User: The target is a Cache domain-containing protein from Alphaproteobacteria, possibly just one domain of it, and the binder is a 78-residue minibinder.

Target: MTMKSTRPVRALVAALLLTFATPAAASGDRGTAEEAQAMVARAIAHYDEMGAEAALARFNADPAPEFLDRDLYIFVYGPEDAIVAHGVDPSLLGRTYSSFTDVDGKRFGEEMRRTASADGTWVDYKWINPATGEVEQKSSWLVLHDGHLFGVSIYKP

Starting design: MNKEAEERLIKAFAEFTQEVAREKGLNPSLEEAREVVREAFEKLDDFADMARFVKDHYGLDDEDHKELVLFLQLKARV

Modelled complex:
Amino acid sequence: MTMKSTRPVRALVAALLLTFATPAAASGDRGTAEEAQAMVARAIAHYDEMGAEAALARFNADPAPEFLDRDLYIFVYGPEDAIVAHGVDPSLLGRTYSSFTDVDGKRFGEEMRRTASADGTWVDYKWINPATGEVEQKSSWLVLHDGHLFGVSIYKP
Amino acid sequence: MNKEAEERLIKAFAEFTQEVAREKGLNPSLEEAREVVREAFEKLDDFADMARFVKDHYGLDDEDHKELVLFLQLKARV
């Protein structure tokens, strides 16, 4: 059979992405760096006000609109190096920093751990954007607080 | 940790693995693909390594590995 092609699988992935895309995928709907930093600050303030257990439960069960807004959502690594809260994807709970390597081989999850700081840091990587179906530049703003690493990511303009 | 969400991911990735394998002239059952994917999830932490495990199991190529990684990235909203 001479009709084998490496492109049908890629076309199938693109079709799957289109079923998840929304009409509001224009660049004006993207969260900004300033909004990501503000969301992390709100998450930490909520954590301090409510205590760890209640805050993490909120981030996991009912994050919108304060901790899930457009393409911005909170995620939190706990003191045992595993994701303990994620605003959109419960399948990631329990994954560690070592789970995350981008398409260029950058081990960006381990970079998050190594660079974790109370002052905050940005970690850059490539990730598929479900709104566009394309691998894009993504960056996470990360702040270490009370043994937890709080993060919100943006797709760079 | 969330067993239901993880099983949905395992099933979805196994179904995609079947499609990639069929493109290369193989015909694994869904049951076989799920077992291979589950083994990858149990043994490995990194999604790219899980995709490589699956790619190596079926004798697929590096472009197929990239497609498997991209599928996991789409489904696991990092």

How does this design sit on the target?

Reply: All structures and binding outcomes here are computed predictions, not measurements. The binder's first helix runs past the target's Pro90 and Ser91 and reaches a greasy helix bearing Val9, Leu12 and Val13. Binder Phe47 rests against target Leu92 and Arg95. The binder's last helix leads into a tail, where Arg77 hydrogen-bonds through its backbone to target His86 and Asp89, and Val78 lies among target Phe100, Phe108 and Trp127.

User: Does the substitution Ala5Met make the binder less effective?

Reply: Yes, it is predicted to be less effective. Ala5, in the first helix, sits against target Pro90 and Ser91. Methionine may be too long for that spot, though the variant has no reliable placement to confirm it. The starting design remains the running best.

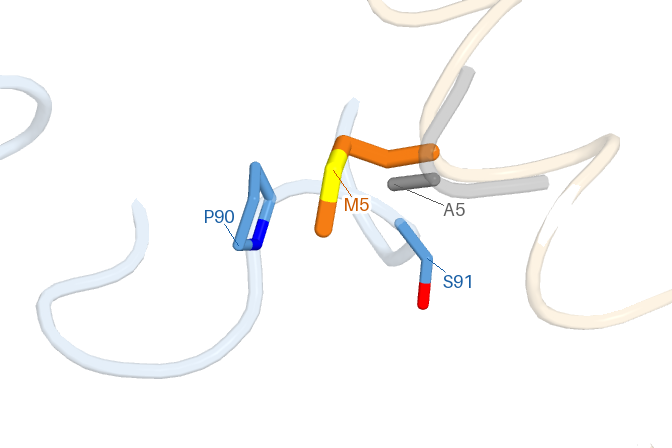
Ala5Met beside target Pro90 and Ser91, with the old side chain gray, the new one orange and target residues blue. Here and below, any dashes link polar atoms that lie close in one sampled model; a bond that most other predictions lack is treated as absent in the text.

User: Would it bind better or worse after Phe71Tyr and Lys75Leu?

Reply: Better, by prediction, and both carry forward. In the last helix, the ring at 71 shifts from target Leu16 to Val13, while position 75 leaves target Phe20 and only grazes Asp89. Binder Phe47 gains target Phe100, though binder Asp45 and Glu67 lose contacts. Removing a charge beside a greasy surface may help, but neither substitution can be credited alone.

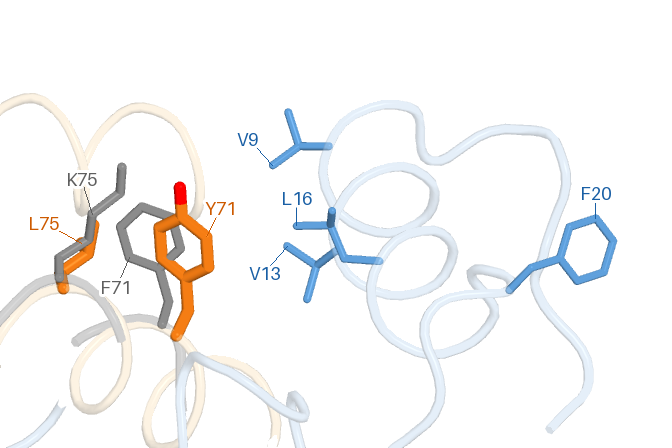
Phe71Tyr and Lys75Leu with target Val9, Val13, Leu16 and Phe20.

User: With Lys24Arg, would it hold the target more firmly?

Reply: No, about as firmly in the model, so the running best stands. Binder Lys24 lies near target Arg7, a like charge, and arginine just brushes that residue. Keeping the positive charge plausibly changes little.

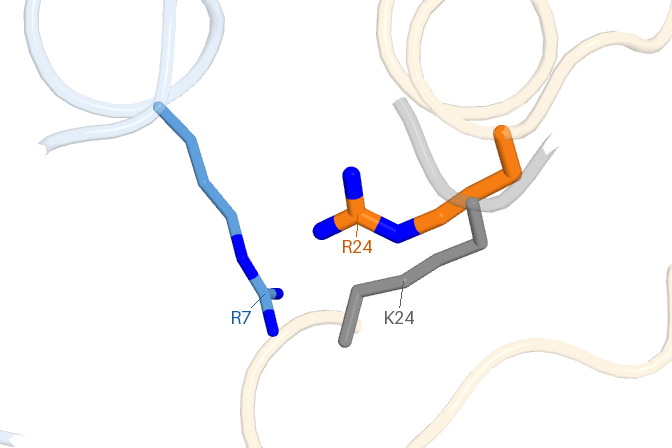
Lys24Arg near target Arg7.

User: Do Leu9Arg, Glu23Tyr and Arg77Asn together make it less effective?

Reply: Yes, far less effective by prediction, and the step is dropped. In the running best, Leu9 touches target Ser91, Glu23 forms salt bridges with target Arg7 and Arg10, and Arg77 lies along target Val88, Asp89 and Pro130. The variant finds no dependable pose. Losing the charge pairing or arginine's long reach could hurt, as could charging position 9, but these effects cannot be separated.

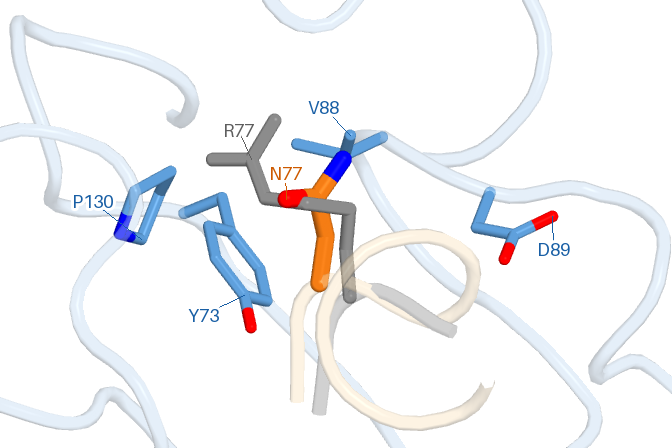
Arg77Asn with target Tyr73, Val88, Asp89 and Pro130.

User: Is binding better or worse after Ala5Lys, Phe47Met and Tyr71Phe?

Reply: Far worse, the prediction says, so none is kept. Ala5's contact with target Pro90 and Ser91, Phe47's with Leu92, Arg95 and Phe100, and Tyr71's with Val13 give way to an uncertain placement. Another long side chain at 5 and the missing ring at 47 are both plausible causes.

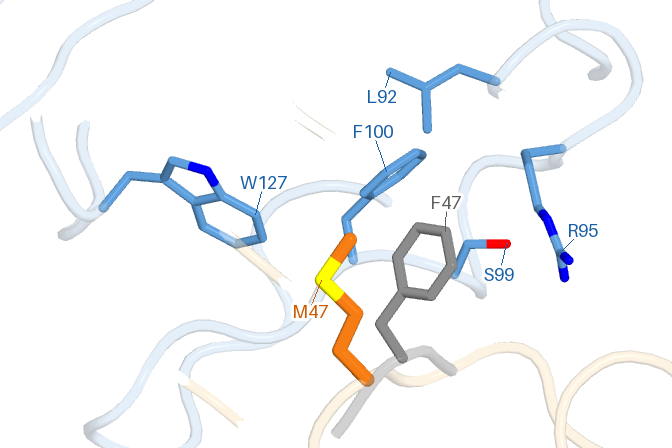
Phe47Met, laid onto the earlier design's pose, with target Leu92, Arg95, Ser99, Phe100 and Trp127.

User: Would Arg77Pro give a firmer hold?

Reply: No, the predicted hold is weaker, and arginine stays. Proline keeps the backbone hydrogen bond to target His86 but loses those to Tyr73 and Asp89, along with contact with Val88 and Pro130. It has no backbone NH to donate and restricts the tail's shape, which may explain this. Binder Gln73 also loses its backbone bond to target Trp127.

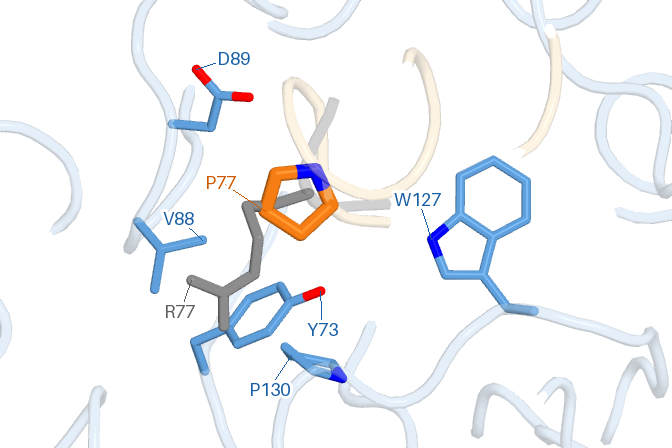
Arg77Pro with target Tyr73, Val88, Asp89, Trp127 and Pro130.

User: Does Phe47His leave the binder less effective?

Reply: Yes, the model makes it far less effective, and it is discarded. Phe47 lies against target Leu92, Arg95 and Phe100, its backbone bonded to that of Ser99. With histidine, no trustworthy pose emerges. A smaller, more polar ring probably suits this largely hydrophobic patch poorly.

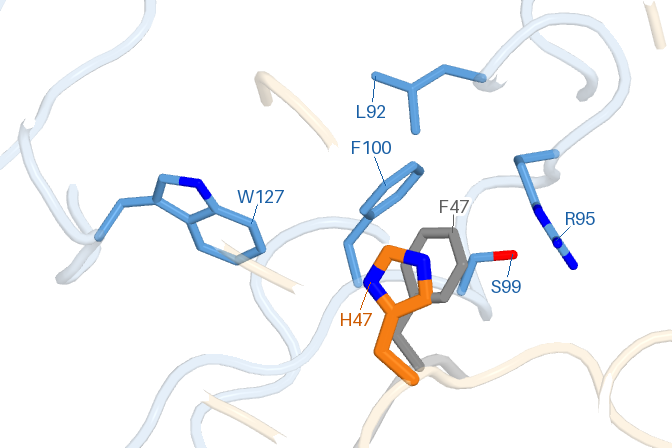
Phe47His with target Leu92, Arg95, Ser99, Phe100 and Trp127.

User: Would it bind better or worse after Gln73Ser?

Reply: Far worse, as computed, so glutamine stays. Binder Gln73 lies along a target strand, bonding through its backbone to Trp127 and through its side chain to the backbone of Ile128. Serine is probably too short to bridge that gap, although its placement is too uncertain to tell.

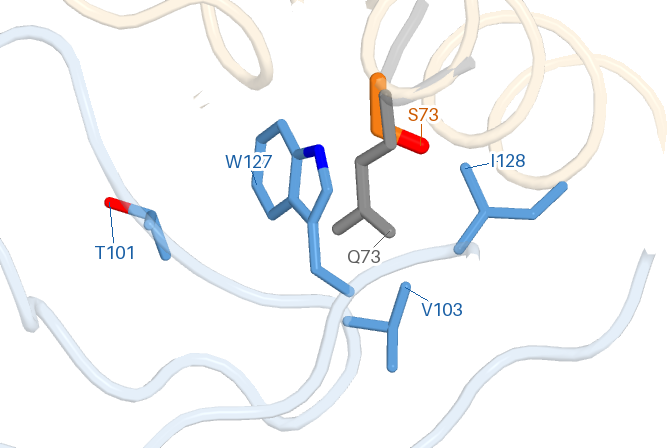
Gln73Ser with target Thr101, Val103, Trp127 and Ile128.

User: Would Tyr71Phe with Arg77Pro hold on more firmly?

Reply: No, less firmly by prediction, and the pair is dropped. The ring at 71 returns from target Val13 to Leu16, and Pro77 again gives up the backbone bonds to target Tyr73 and Asp89. Proline alone also does worse, so this says little about the tyrosine's hydroxyl.

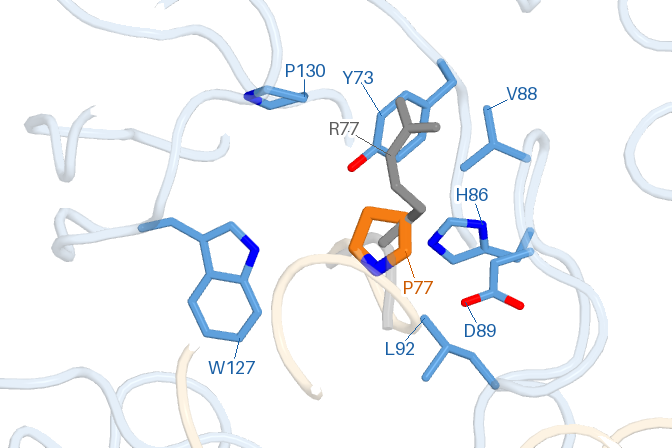
Arg77Pro with target Tyr73, His86, Val88, Asp89, Leu92, Trp127 and Pro130.

User: Does Glu19Ala make it less effective?

Reply: No, it is predicted to be more effective and becomes the running best. Glu19, in the first helix, presses against target Val9, whereas alanine only skims Val9 and Leu12. Binder Asp64 also gains a salt bridge with target Arg7. That bridge may help, as may removing a carboxylate from a nonpolar surface.

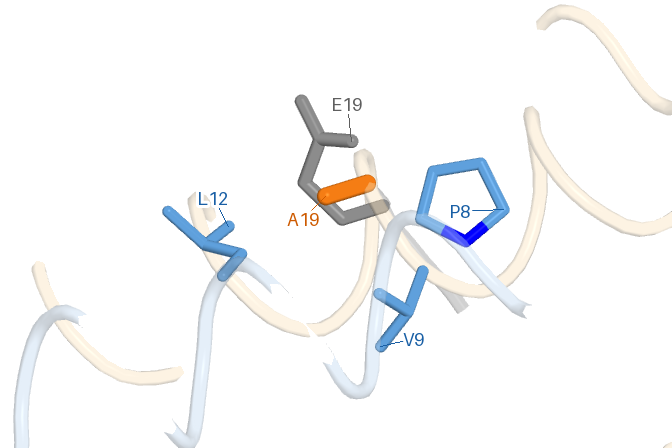
Glu19Ala with target Pro8, Val9 and Leu12.

User: On this new running best, is binding better or worse after Arg77Pro?

Reply: Far worse in the model, so it is not kept. Position 77 again loses its backbone bonds to target Tyr73 and Asp89 and its contact with Val88 and Pro130, and binder Gln73 loses its backbone bond to target Trp127. These familiar losses do not explain why the drop is larger here.

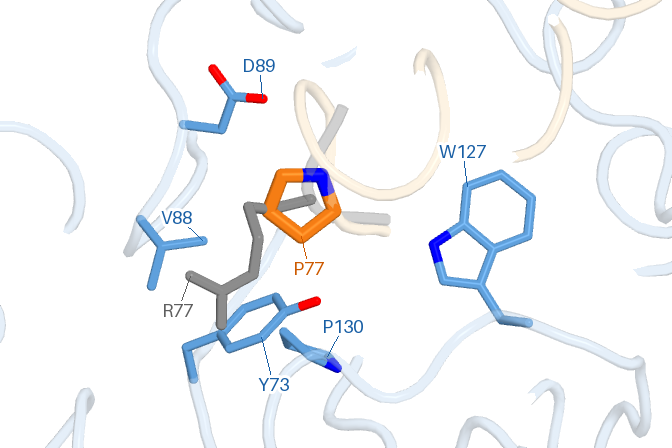
Arg77Pro with target Tyr73, Val88, Asp89, Trp127 and Pro130.

User: Would Ala48Val, Arg77Pro and Val78Ile together give a firmer hold?

Reply: Yes, a far firmer predicted hold, and all three carry forward. Val48 reaches target Thr101, which alanine does not steadily touch. Ile78 keeps valine's contacts, extends to target Phe75 and adds a backbone bond to Tyr125. Binder Leu70 and Ala76 pick up target Val135 and Leu92, respectively.

Pro77 gives up the same contacts as before and is harmful alone, so the gain presumably comes from its partners or the combination. Isoleucine's extra carbon may fill the aromatic pocket more completely, but no variant isolates it.

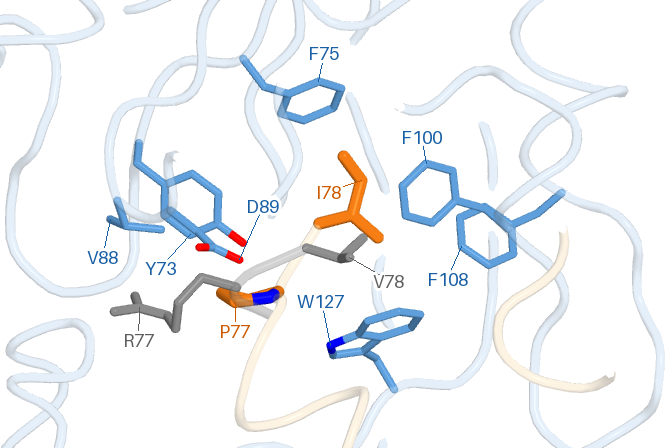
Val78Ile and Arg77Pro with target Tyr73, Phe75, Val88, Asp89, Phe100, Phe108 and Trp127.

User: Do Glu67Val and Gln73Glu make the binder less effective?

Reply: Yes, far less effective by prediction, and both are dropped. Position 67 touches target Val9 either way. Glu73 still bonds to the backbone of target Ile128 but loses the backbone bond to Trp127, and binder Phe47 slips from target Ser99 and Phe100. A partly buried charge at 73 may be costly, though Val67 could share the blame.

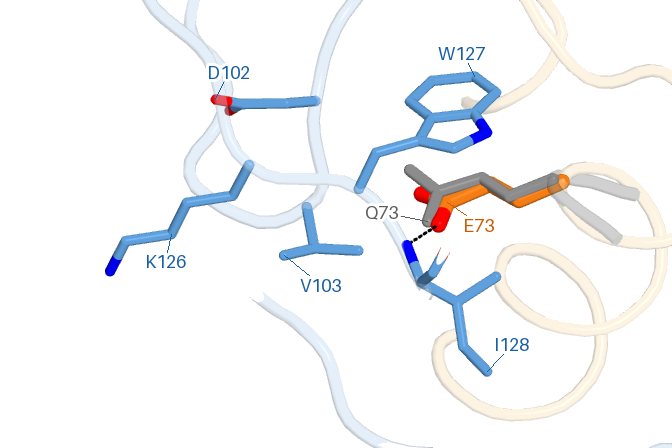
Gln73Glu with target Asp102, Val103, Lys126, Trp127 and Ile128.

User: Would the current running best bind better or worse after Phe47His?

Reply: Far worse, says the model, so phenylalanine stays. Histidine only grazes target Leu92 and Ser99, losing Arg95, Phe100 and the backbone bond to Ser99. Binder Glu6 also loses its salt bridge with target Arg95. The polar ring seems to settle poorly here.

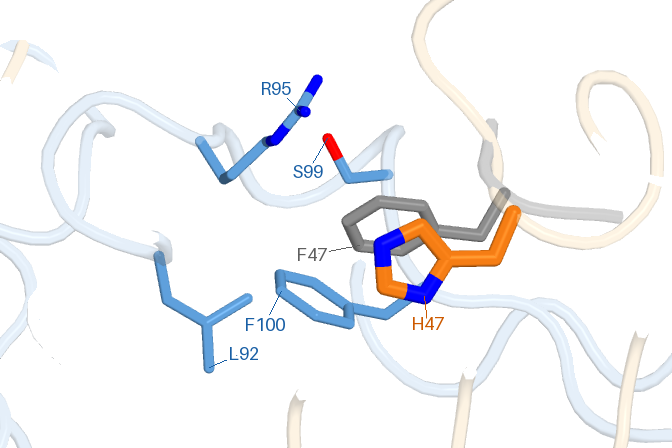
Phe47His with target Leu92, Arg95, Ser99 and Phe100.

User: With Lys66Tyr, would it hold on more firmly?

Reply: Yes, more firmly by prediction, and this becomes the running best. Lys66, in the last helix, has no lasting contact with the target, whereas tyrosine rests against target Val103. The broad ring likely extends the hydrophobic interface in a way that a flexible, charged side chain does not.

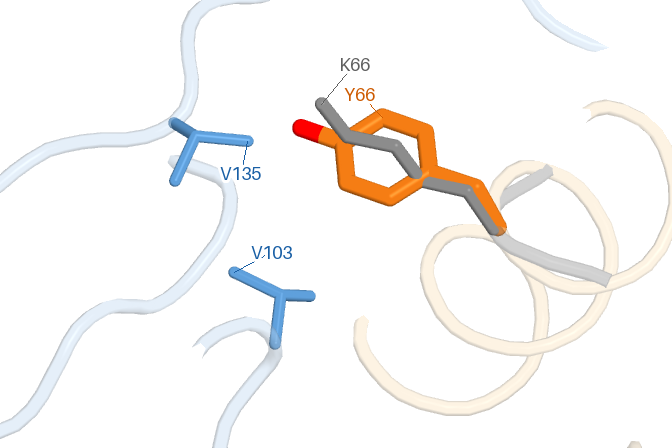
Lys66Tyr with target Val103 and Val135.

User: Do Asp46Ser and Gln73Asn make it less effective?

Reply: Yes, predicted binding is far weaker, and neither is kept. Ser46 touches target Ser99 but lacks aspartate's hydrogen bond to Thr101. Asn73 stays against target Trp127 but loses the bond to the backbone of Ile128, probably because it is a carbon shorter. Either loss could matter.

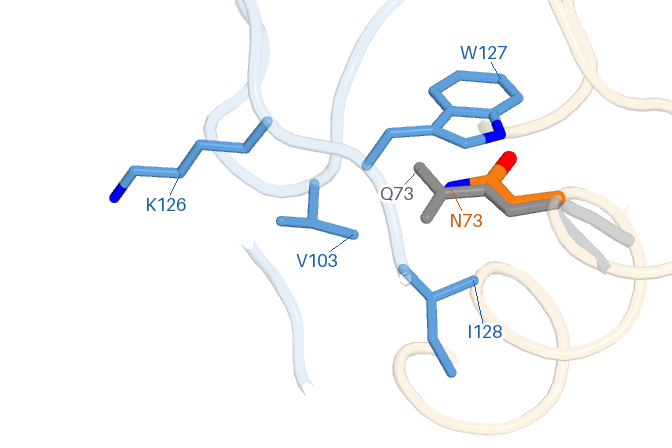
Gln73Asn with target Val103, Lys126, Trp127 and Ile128.

User: Is binding better or worse after Lys11Asn, Lys24Arg and Phe47His?

Reply: Far worse, as modelled, so the running best stands. Position 11 stays clear of the target, and position 24 goes from no steady contact to brushing target Ser5 and Thr6. His47 again loses target Arg95, Phe100 and the backbone bond to Ser99. Given its large cost alone, it is the likeliest cause.

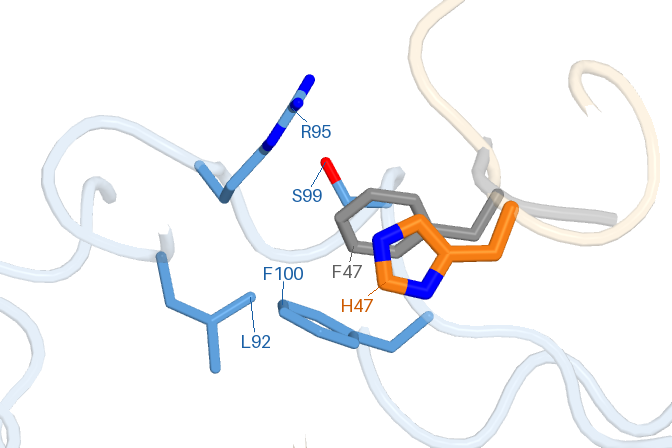
Phe47His with target Leu92, Arg95, Ser99 and Phe100.

User: Would Lys24Arg with Ala76Met give a firmer hold?

Reply: No, the computed hold is weaker, and the step is dropped. Arg24 comes close to the like charge of target Arg7. Met76 touches target Leu92 just as alanine does, while binder Pro77 gains target Tyr73 and Val88 and binder Leu70 loses target Ile128. Repulsion or a displaced tail could be responsible, but the contacts do not settle it.

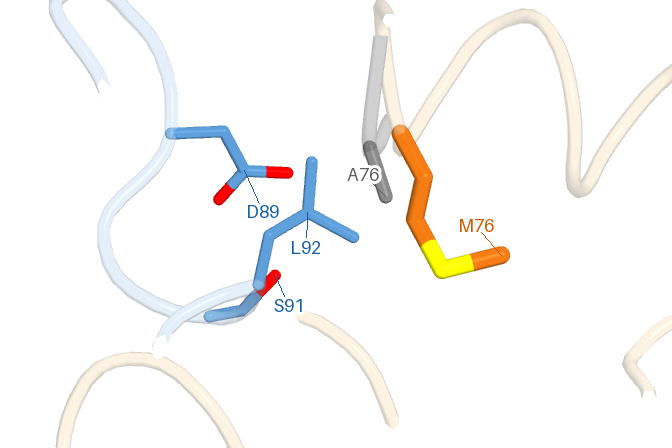
Ala76Met with target Asp89, Ser91 and Leu92.

User: Do Lys24Arg, Phe47His and Ala76Met together make it less effective?

Reply: Yes, less effective by prediction, so none is kept. Arg24 and Met76 sit as in the previous step, and binder Leu70 again loses target Ile128. His47 leaves target Leu92, Arg95 and Phe100, but keeps the backbone bond to Ser99, adds a side-chain bond to that backbone and touches Trp127. This alternative seating may be why the drop is smaller than in the other histidine variants.

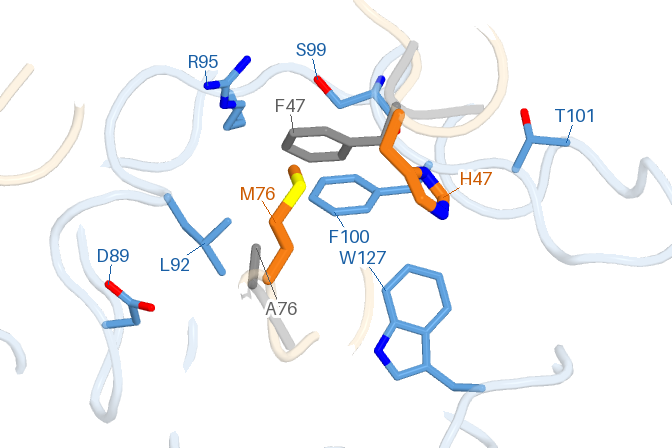
Phe47His and Ala76Met with target Asp89, Leu92, Arg95, Ser99, Phe100, Thr101 and Trp127.

User: Which design is best overall?

Reply: The one carrying Glu19Ala, Ala48Val, Lys66Tyr, Phe71Tyr, Lys75Leu, Arg77Pro and Val78Ile. It is predicted to bind far better than the start, with a confidently modelled interface.

Final design: MNKEAEERLIKAFAEFTQAVAREKGLNPSLEEAREVVREAFEKLDDFVDMARFVKDHYGLDDEDHYELVLYLQLLAPI

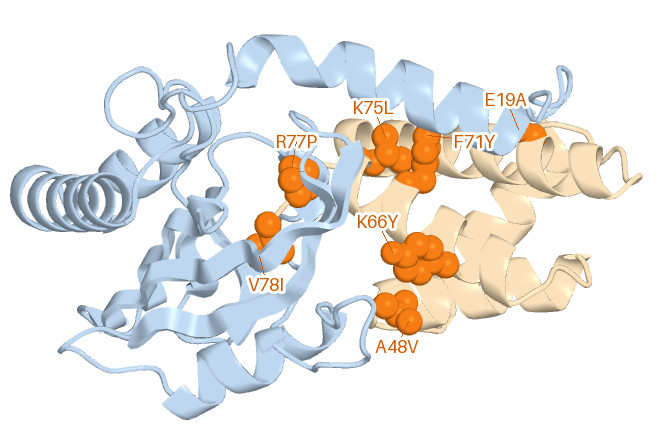
The whole final complex, with the target pale blue, the binder pale orange and side chains that differ from the start as orange spheres.

User: What does this target want from a binder?

Reply: The predictions favor hydrophobic anchors supported by well-placed hydrogen bonds. Binder position 47 does best as phenylalanine, against target Leu92, Arg95 and Phe100. Position 73 favors glutamine, neutral and long enough to reach the backbone of target Ile128 while lying on Trp127. Isoleucine at 78, among target Phe75, Phe100, Phe108 and Trp127, and valine at 48, against target Thr101, belong to the largest predicted gain, though their shares are unknown.

Around that core, the predictions favor tyrosine at binder position 66 against target Val103, alanine over glutamate at 19 beside target Val9, and, as a pair, tyrosine at 71 with leucine at 75. They argue against long side chains at 5, histidine at 47 and serine at 73, and less directly against asparagine or glutamate at 73 and methionine at 76. Proline at 77 is best avoided alone, since it appears in a predicted improvement only alongside Val48 and Ile78.